The binder covers a largely hydrophobic patch on an archaeal GINS subunit domain-containing protein. Helices, short strands and loops all contribute to this surface, and charged side chains line its edge.

Target sequence: MTTSFMEALYFEFENMPVRIVATRKIPEIKTPGLDIKEADEGMELTVNLWIAWELIEAGLARLSDGGISDEQWTQTHYRERVQPLGQPTALPEDFYSRAYVTFKQAEKSARDEASRASGRMKGRYRDIVESRIAKIMRLASAEAKADSRGLQPEEAVLYDELHKIIERWRSEMRELGGE

Starting sequence of the 64-residue minibinder: MKKITKKQRKEFELKLPQDEQAARDAFKKYVKVVRDDEDITKAEKELYKAYTKYYRTVQEFNEQ

The predicted pose of the binder on its target:
């Protein structure tokens, strides 16, 4: 009974575009439904997140902007805590995709120091996510559709789905009242 | 456009995720062959085969 809604959200996330840089030559791949241009070392590509991860895991590519640094974690975490519940402020570019890759790479490291640093990053990430959910839900509950300024592409998908559900509920309850 | 039966539609809904996963698995294998500087000929053929199958399943599903 796991709903297809959650599967659709994971599918949308895994197909978000991500900028990577080839660290070794990647041959052209041209099939029905999968088209990746040949890339020499140093060339930038934009591919779906799941493709980016497979290439990065194999050591053929890296994120164009790298992972999320400790300074970026701290700064982003702080900004989320101090901003009022209004229009969300922008997260760093490609935030969720970079976080995904950062955590996946940290999971492969067995070093104790890397493990402790990963735990701190995961805690900050969790706080940021919860803060973003609250802000997105507040935006989605408004009858007027908000612009997507300040939202990551992944967040806009969540916002649109939440807004649709809430608007349907609002409409049905208003009809009960004679509207 | 050709009308399909309820049974045929159910078969597409089950087949589509399987074909997609097989295509992703073929891509993962291909990437490992490239990483190891091995001959890509076989892996490339398998990748093309898997994606062609997945693409055809998607096309058949969308033409309903």
């Amino acid at each position: 009974m796991t709903t297809s809604f959650m599967e659709a959200l994971y599918f949308e996330f895994e197909n978000m575009p991500v900028r990577i840089v080839a660290t070794r030559k990647i041959p052209e791949i041209k099939t029905p439904g999968l088209d990746i241009k040949e890339a020499d070392e140093g060339m930038e590509l934009t591919v779906n997140l799941w493709i980016a991860w497979e290439l990065i895991e194999a050591g053929l590519a890296r994120l164009s902007d790298g992972g999320i640094s400790d300074e970026q974690w701290t700064q982003t975490h702080y900004r989320e805590r101090v901003q009022p519940l209004g229009q969300p402020t922008a997260l760093p570019e490609d935030f969720y995709s970079r976080a995904y890759v950062t955590f996946k790479q940290a999971e492969k490291s067995a070093r104790d120091e890397a493990s402790r640093a990963s735990g701190r990053m995961k805690g900050r990430y969790r706080d940021i996510v919860e803060s973003r959910i609250a802000k997105i839900m507040r935006l989605a509950s408004a009858e007027a559709k908000a612009d997507s300024r300040g939202l990551q592409p992944e967040e806009a998908v969540l916002y649109d789905e939440l807004h649709k559900i809430i608007e349907r509920w609002r409409s049905e309850m208003r009809e009960l009242g004679g509207e | 456009m050709k009308k399909i039966t309820k049974k045929q539609r159910k078969e597409f809904e089950l087949k589509l995720p399987q074909d997609e996963q097989a295509a992703r698995d073929a891509f993962k294998k291909y990437v490992k062959v490239v990483r190891d500087d091995e001959d890509i000929t076989k892996a490339e053929k398998e990748l093309y085969k898997a994606y062609t199958k997945y693409y055809r399943t998607v096309q058949e599903f969308n033409e309903q």

All structures and outcomes here are computed rather than measured, and real binding may differ.

The binder's first helix sets Phe27 among target Ile29, Leu34, Ile36, Trp50, Ile51, Glu54 and Leu55. Its second helix lays Tyr48, Tyr51 and Tyr55 along the target stretch from Thr31 to Leu34. Both chains have an Arg24: the binder's pairs with target Glu14, and the target's with binder Asp37. Mutations are always made in the binder, on the best version so far, called the working design.

The Arg24→Val variant is predicted to bind about as well as the starting design. In the first helix, arginine forms a salt bridge with target Glu14 and leans on target Trp50. Valine keeps only the tryptophan contact, which suggests that the salt bridge adds little net benefit. The mutation is not carried forward.

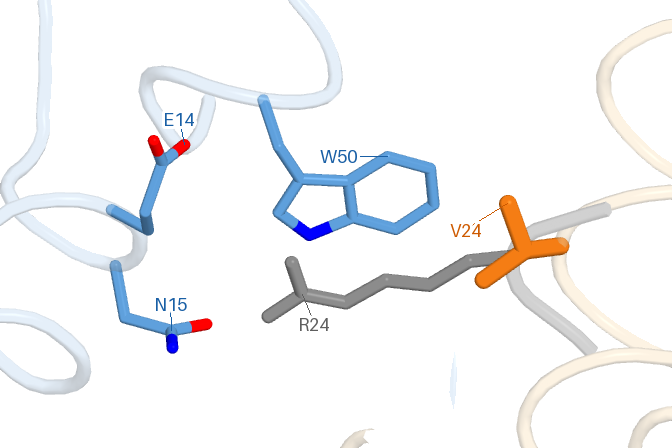
Arg24→Val beside target Glu14, Asn15 and Trp50, with the old side chain gray, the new one orange and target residues blue. Each close-up shows one of several predicted models, with close polar atoms joined by dashes; only those that persist from model to model count as bonds in the text.

When the binder is modified through Val34→Phe, its predicted affinity falls. Both side chains meet target Pro27 and Leu60, but the backbone hydrogen bond to target Arg24 disappears, as does the binder's salt bridge to target Glu14. The larger ring may displace the end of the first helix, and a new contact between binder Tyr30 and target Pro27 does not compensate. Valine stays.

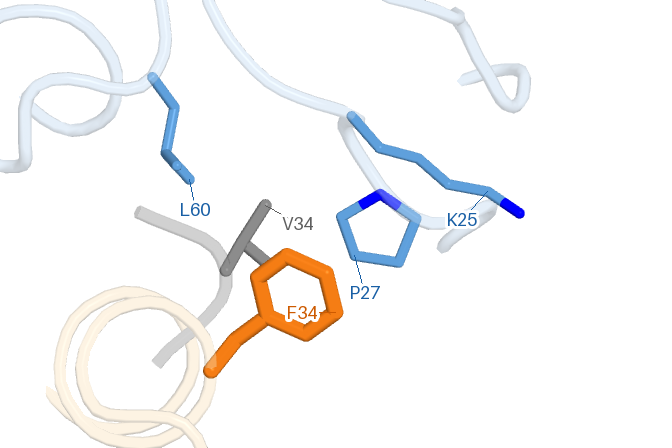
Val34→Phe with target Lys25, Pro27 and Leu60.

Against the working design, Glu20→Ser + Tyr30→Lys + Thr52→Arg is computed to be far weaker. Originally Tyr30 rests on target Ile29, while Glu20 and Thr52 only graze target Phe11 and Pro32, respectively. The variant cannot be placed reliably on the target. Putting a charge against isoleucine is a plausible cost, although the three mutations cannot be separated. All are discarded.

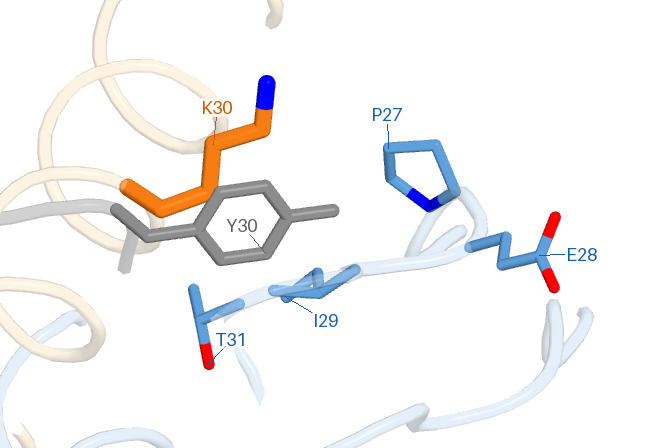
Tyr30→Lys near target Pro27, Glu28, Ile29 and Thr31.

Predicted affinity for Phe27→Leu + Lys28→Phe + Arg35→Glu is severely compromised. The original residues occupy the hydrophobic center, lie against target Glu54, and meet target Ala58, respectively, with the backbone of Arg35 also bonding to target Arg24. No dependable complex emerges for the variant. A smaller central side chain and the loss of positive charge near target glutamates could both contribute, and the working design is unchanged.

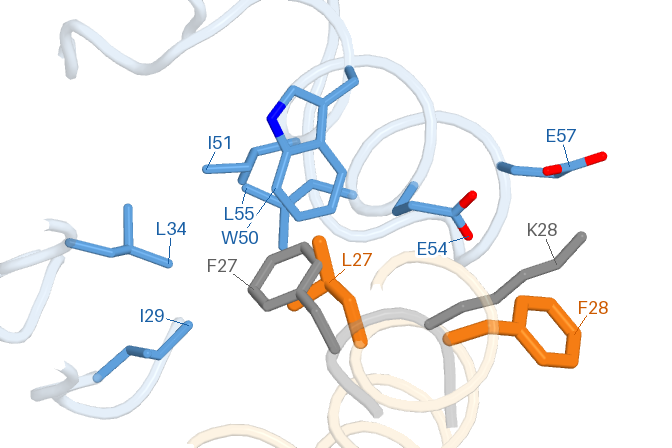
Phe27→Leu + Lys28→Phe among target Ile29, Leu34, Trp50, Ile51, Glu54, Leu55 and Glu57.

In the mutant Arg24→Lys + Thr52→Asp, modelled binding is preserved. Lysine reproduces arginine's contacts with target Glu14 and Trp50, as befits another long, positive side chain. Aspartate gives up threonine's light touch on target Pro32, and binder Tyr48 also leaves that proline. With no net gain, neither mutation is kept.

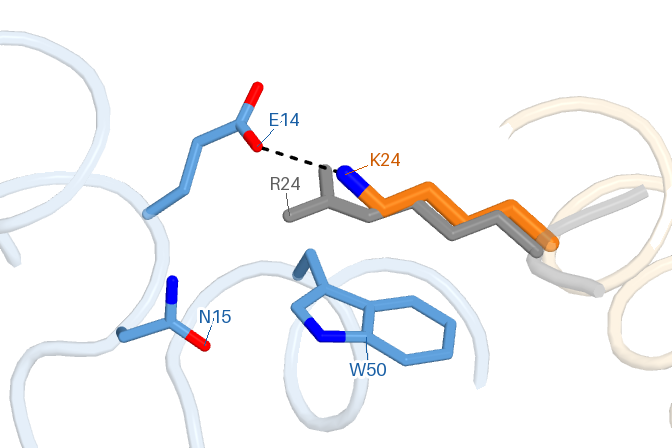
Arg24→Lys alongside target Glu14, Asn15 and Trp50.

If Lys28→Tyr + Thr52→Ile is introduced, the working design is expected to remain the better binder by far. The replaced residues lie by target Glu54 and Pro32, and the variant's placement is too uncertain to assign new contacts. An aromatic residue at binder position 28 again accompanies a large loss, hinting that this acidic edge suits lysine, though isoleucine at 52 may also be responsible. Both mutations are dropped.

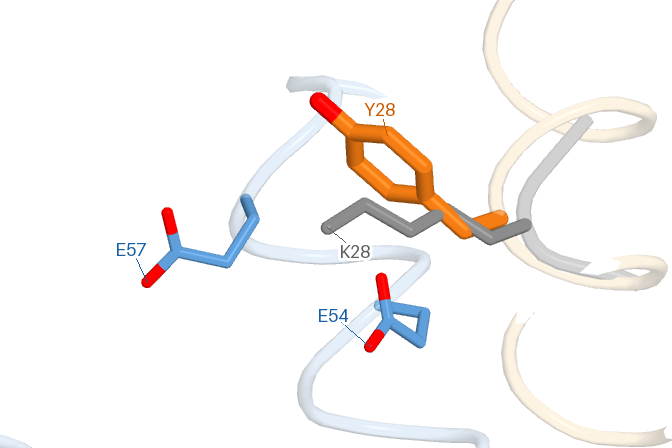
Lys28→Tyr facing target Glu54 and Glu57.

The Glu20→Tyr + Lys32→Asn variant is judged beneficial in the prediction. Where glutamate scarcely reaches target Phe11, tyrosine packs against it and forms a hydrogen bond with target Asn15. An aromatic ring tipped with a hydroxyl is well suited to such a mixed surface. Asn32 merely brushes target Ala58, where lysine has no stable contact, so Tyr20 offers the likelier explanation, although it is not tested alone. Both mutations enter the working design.

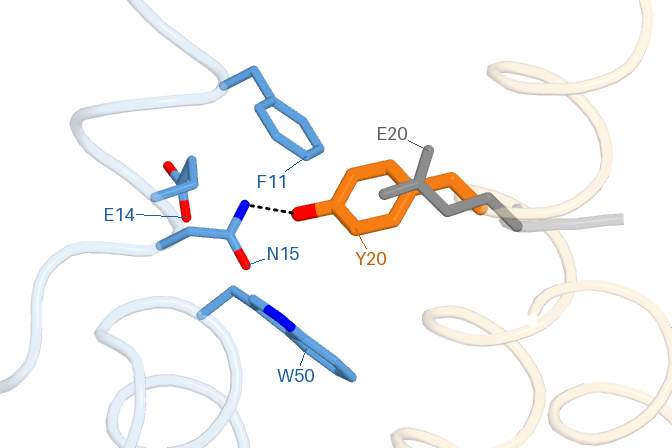
Glu20→Tyr with target Phe11, Glu14, Asn15 and Trp50.

Modified through Tyr20→Leu + Tyr51→Lys, the binder falls sharply in computed affinity. Leucine loses the contacts with target Phe11 and Asn15. In the second helix, Lys51 retains target Thr31 and Leu34 and gains packing and a hydrogen bond at Pro32, but gives up Gly33 and Trp50. Binder Phe27 also loses target Ile36. New polar links, from binder Glu13 to target Ser4 and from binder Lys28 to target Glu54, apparently cannot replace the aromatic packing. Both tyrosines remain.

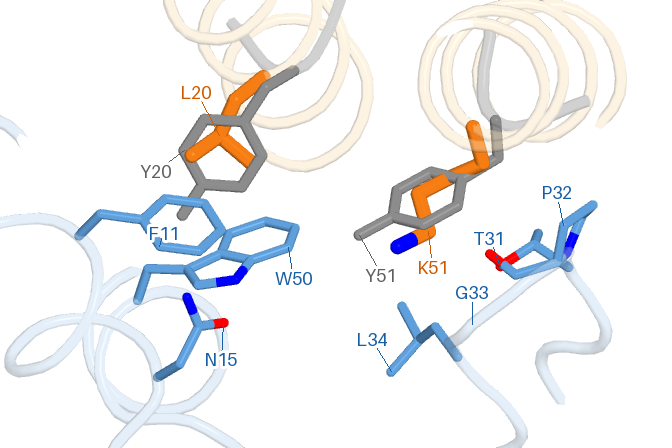
Tyr20→Leu + Tyr51→Lys with target Phe11, Asn15, Thr31 to Leu34, and Trp50.

Compared with the working design, Lys15→Glu + Tyr55→His is predicted to be equivalent. Binder position 15 makes no lasting contact with either charge. At 55, histidine covers target Pro32 and Gly33 as tyrosine does, so a smaller flat ring seems adequate against this loop. The pair is not adopted.

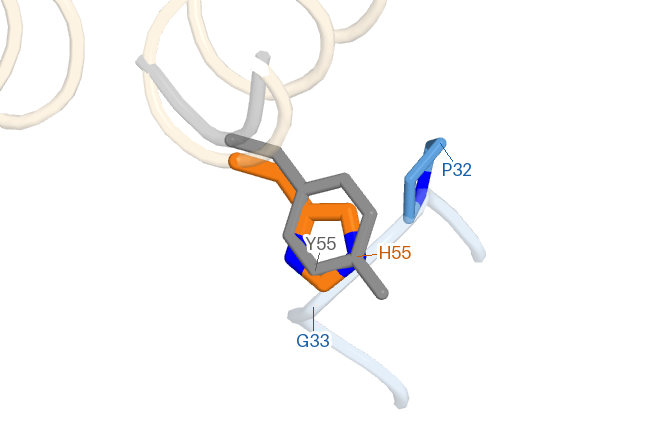
Tyr55→His beside target Pro32 and Gly33.

For Arg24→Tyr + Val31→Trp, expected affinity is badly compromised. Arginine's pairing with target Glu14 is no longer possible, and the compact valine against target Leu55 becomes the largest side chain of all. No reliable bound arrangement is found. Because binder position 24 has already tolerated losing its charge, crowding at 31 is a reasonable suspicion, though tyrosine's bulk may also matter. The working design stands.

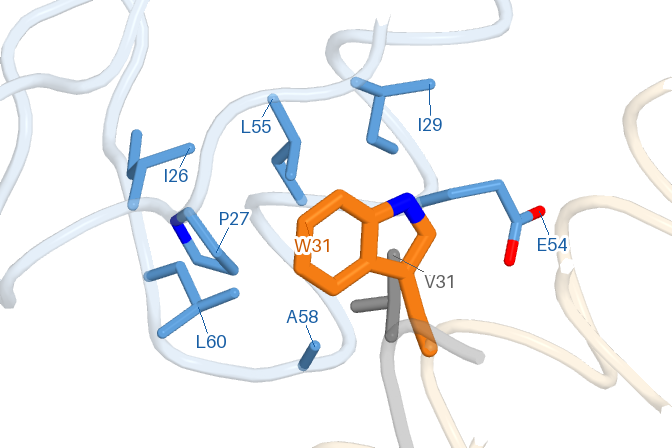
Val31→Trp among target Ile26, Pro27, Ile29, Glu54, Leu55, Ala58 and Leu60.

The mutant Tyr30→Phe shows enhanced binding in the prediction. This first-helix ring keeps its contact with target Ile29 and now also meets target Pro27. The only chemical difference is the missing hydroxyl, so a wholly nonpolar ring probably settles better against these two nonpolar residues. Here a single mutation earns the credit, and Phe30 joins the working design.

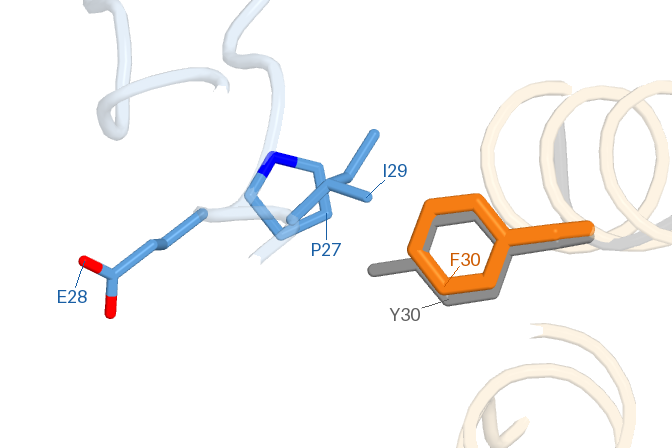
Tyr30→Phe near target Pro27, Glu28 and Ile29.

If Glu13→Ile + Asp37→Asn goes ahead, the working design is predicted to remain the stronger binder. Neither residue at binder position 13 engages the target steadily. In the loop between the helices, asparagine reduces the salt bridge with target Arg24 to a hydrogen bond, suggesting that the negative charge is useful. Elsewhere, binder Tyr20 gains target Trp50 while binder Phe27 loses target Ile36, so the cause is not certain. Neither mutation is retained.

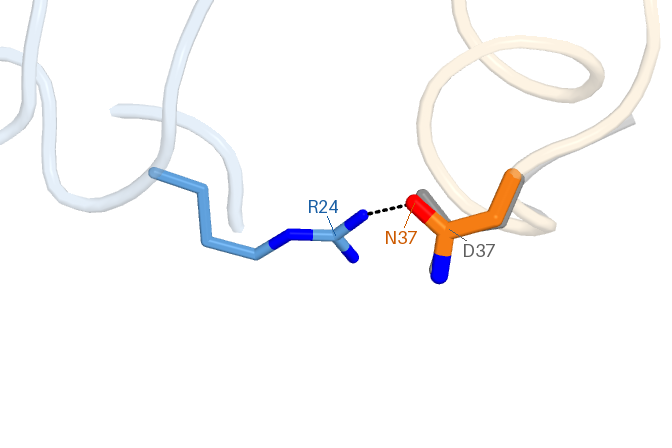
Asp37→Asn next to target Arg24.

The Glu13→Tyr + Tyr20→Glu + Arg24→Lys variant is computed to be detrimental. Position 13 still has no steady partner, and lysine again maintains the contacts with target Glu14 and Trp50. Glutamate at 20, however, loses target Phe11 and Asn15. This is the most plausible cause, and new salt bridges from binder Lys28 to target Glu54 and Glu57 do not make up the difference. The variant is set aside.

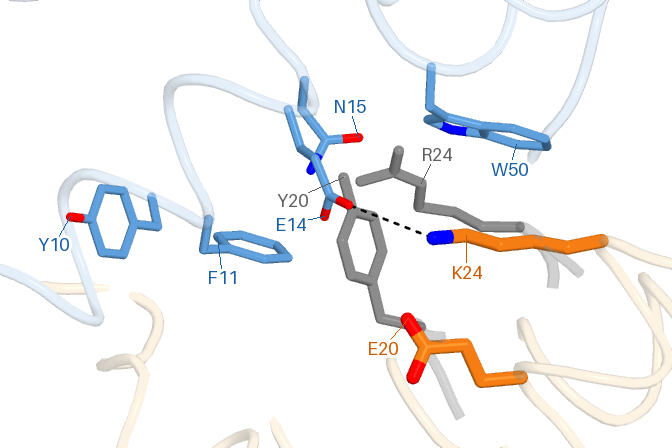
Tyr20→Glu + Arg24→Lys with target Tyr10, Phe11, Glu14, Asn15 and Trp50.

Altering the binder through Arg9→Ala + Tyr20→Arg + Tyr48→Phe lowers its modelled affinity. Position 9 has no stable target contact before or after, and Phe48 keeps tyrosine's hold on target Thr31 and Pro32. Arg20 only skims target Glu14, abandoning Phe11 and Asn15. Losing Tyr20 again coincides with a decline, although binder Tyr51 and Thr52 also part from target Gly33 and Pro32, respectively. The working design is kept.

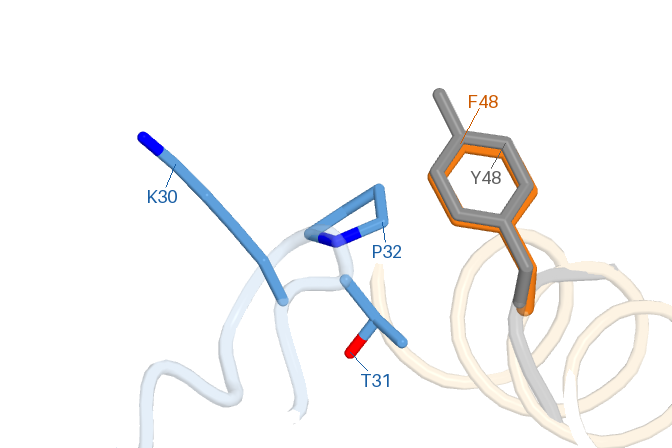
Tyr48→Phe beside target Lys30, Thr31 and Pro32.

Set against the working design, Phe27→Lys is far weaker in predicted binding. Phenylalanine sits among target Ile29, Leu34, Ile36, Trp50, Ile51 and Glu54, whereas the lysine variant yields no trustworthy complex. Burying a charge in this mostly hydrophobic hollow would be costly, and a flexible chain would fill it poorly. The single mutation marks Phe27 as a likely anchor, and it stays.

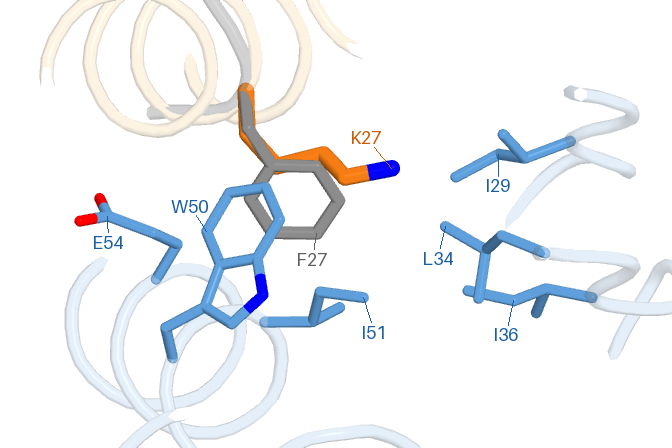
Phe27→Lys among target Ile29, Leu34, Ile36, Trp50, Ile51 and Glu54.

Predicted affinity for Arg24→Val + Val31→Ala + Val58→Ser is improved. Val24 keeps target Trp50 without the Glu14 salt bridge, and Ala31 exchanges packing on target Leu55 for glancing contacts with Glu54, Ala58 and Leu60. Binder position 58 has no steady contact either way. Elsewhere, binder Lys28 gains salt bridges to target Glu54 and Glu57, binder Tyr20 gains target Trp50 but loses its bond to Asn15, and binder Tyr51 leaves target Thr31. Smaller side chains may let the first helix seat more favorably, but no one mutation can be credited, and Arg24→Val alone is neutral in the starting design. All three are adopted.

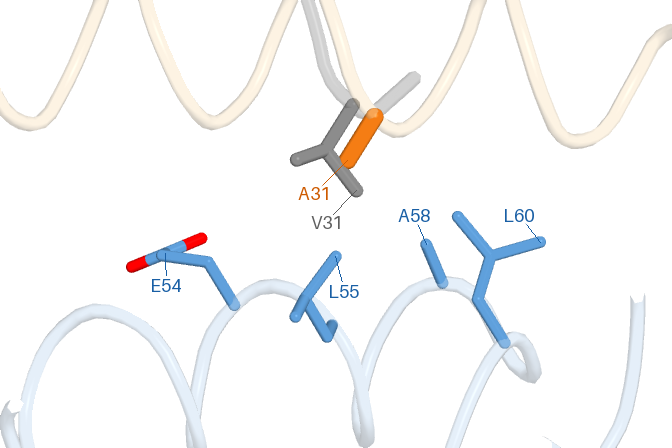
Val31→Ala near target Glu54, Leu55, Ala58 and Leu60.

The best design thus carries Glu20→Tyr + Arg24→Val + Tyr30→Phe + Val31→Ala + Lys32→Asn + Val58→Ser. It is predicted to bind far better than the starting design, with a confidently modelled interface.

Final sequence: MKKITKKQRKEFELKLPQDYQAAVDAFKKFANVVRDDEDITKAEKELYKAYTKYYRTSQEFNEQ

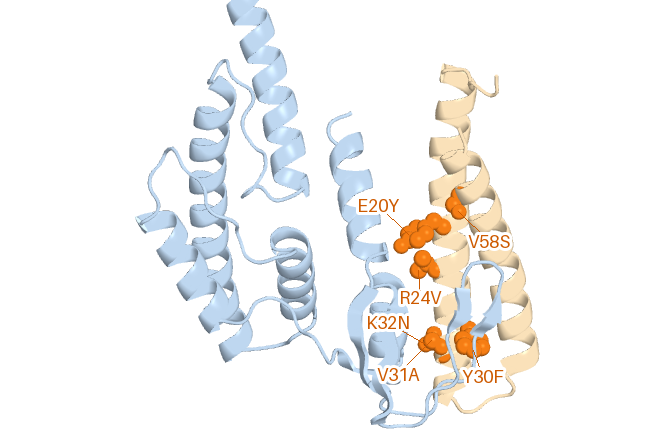
The final complex, with the target pale blue, the binder pale orange and side chains that differ from the start as orange spheres.

Against this target, the predictions favor an aromatic face on the binder's first helix: Phe27 in the central hydrophobic hollow, Phe30 against target Pro27 and Ile29, and Tyr20 against target Phe11 and Trp50. Compact residues fit around them, with valine at 24, alanine at 31 and valine at 34, while the backbone at 34 and 35 bonds to target Arg24. On the second helix, rings at 48, 51 and 55 cover target Thr31 to Leu34, and histidine appears acceptable at 55. At the edge, the predictions appear to favor binder Lys28 near target Glu54 and Glu57 and binder Asp37 near target Arg24, whereas the salt bridge to target Glu14 is dispensable. They most clearly disfavor lysine at binder position 27 and phenylalanine at 34. Combined mutations also argue, less directly, against lysine at 30 or 51, large rings at 28 or 31, and giving up tyrosine at 20.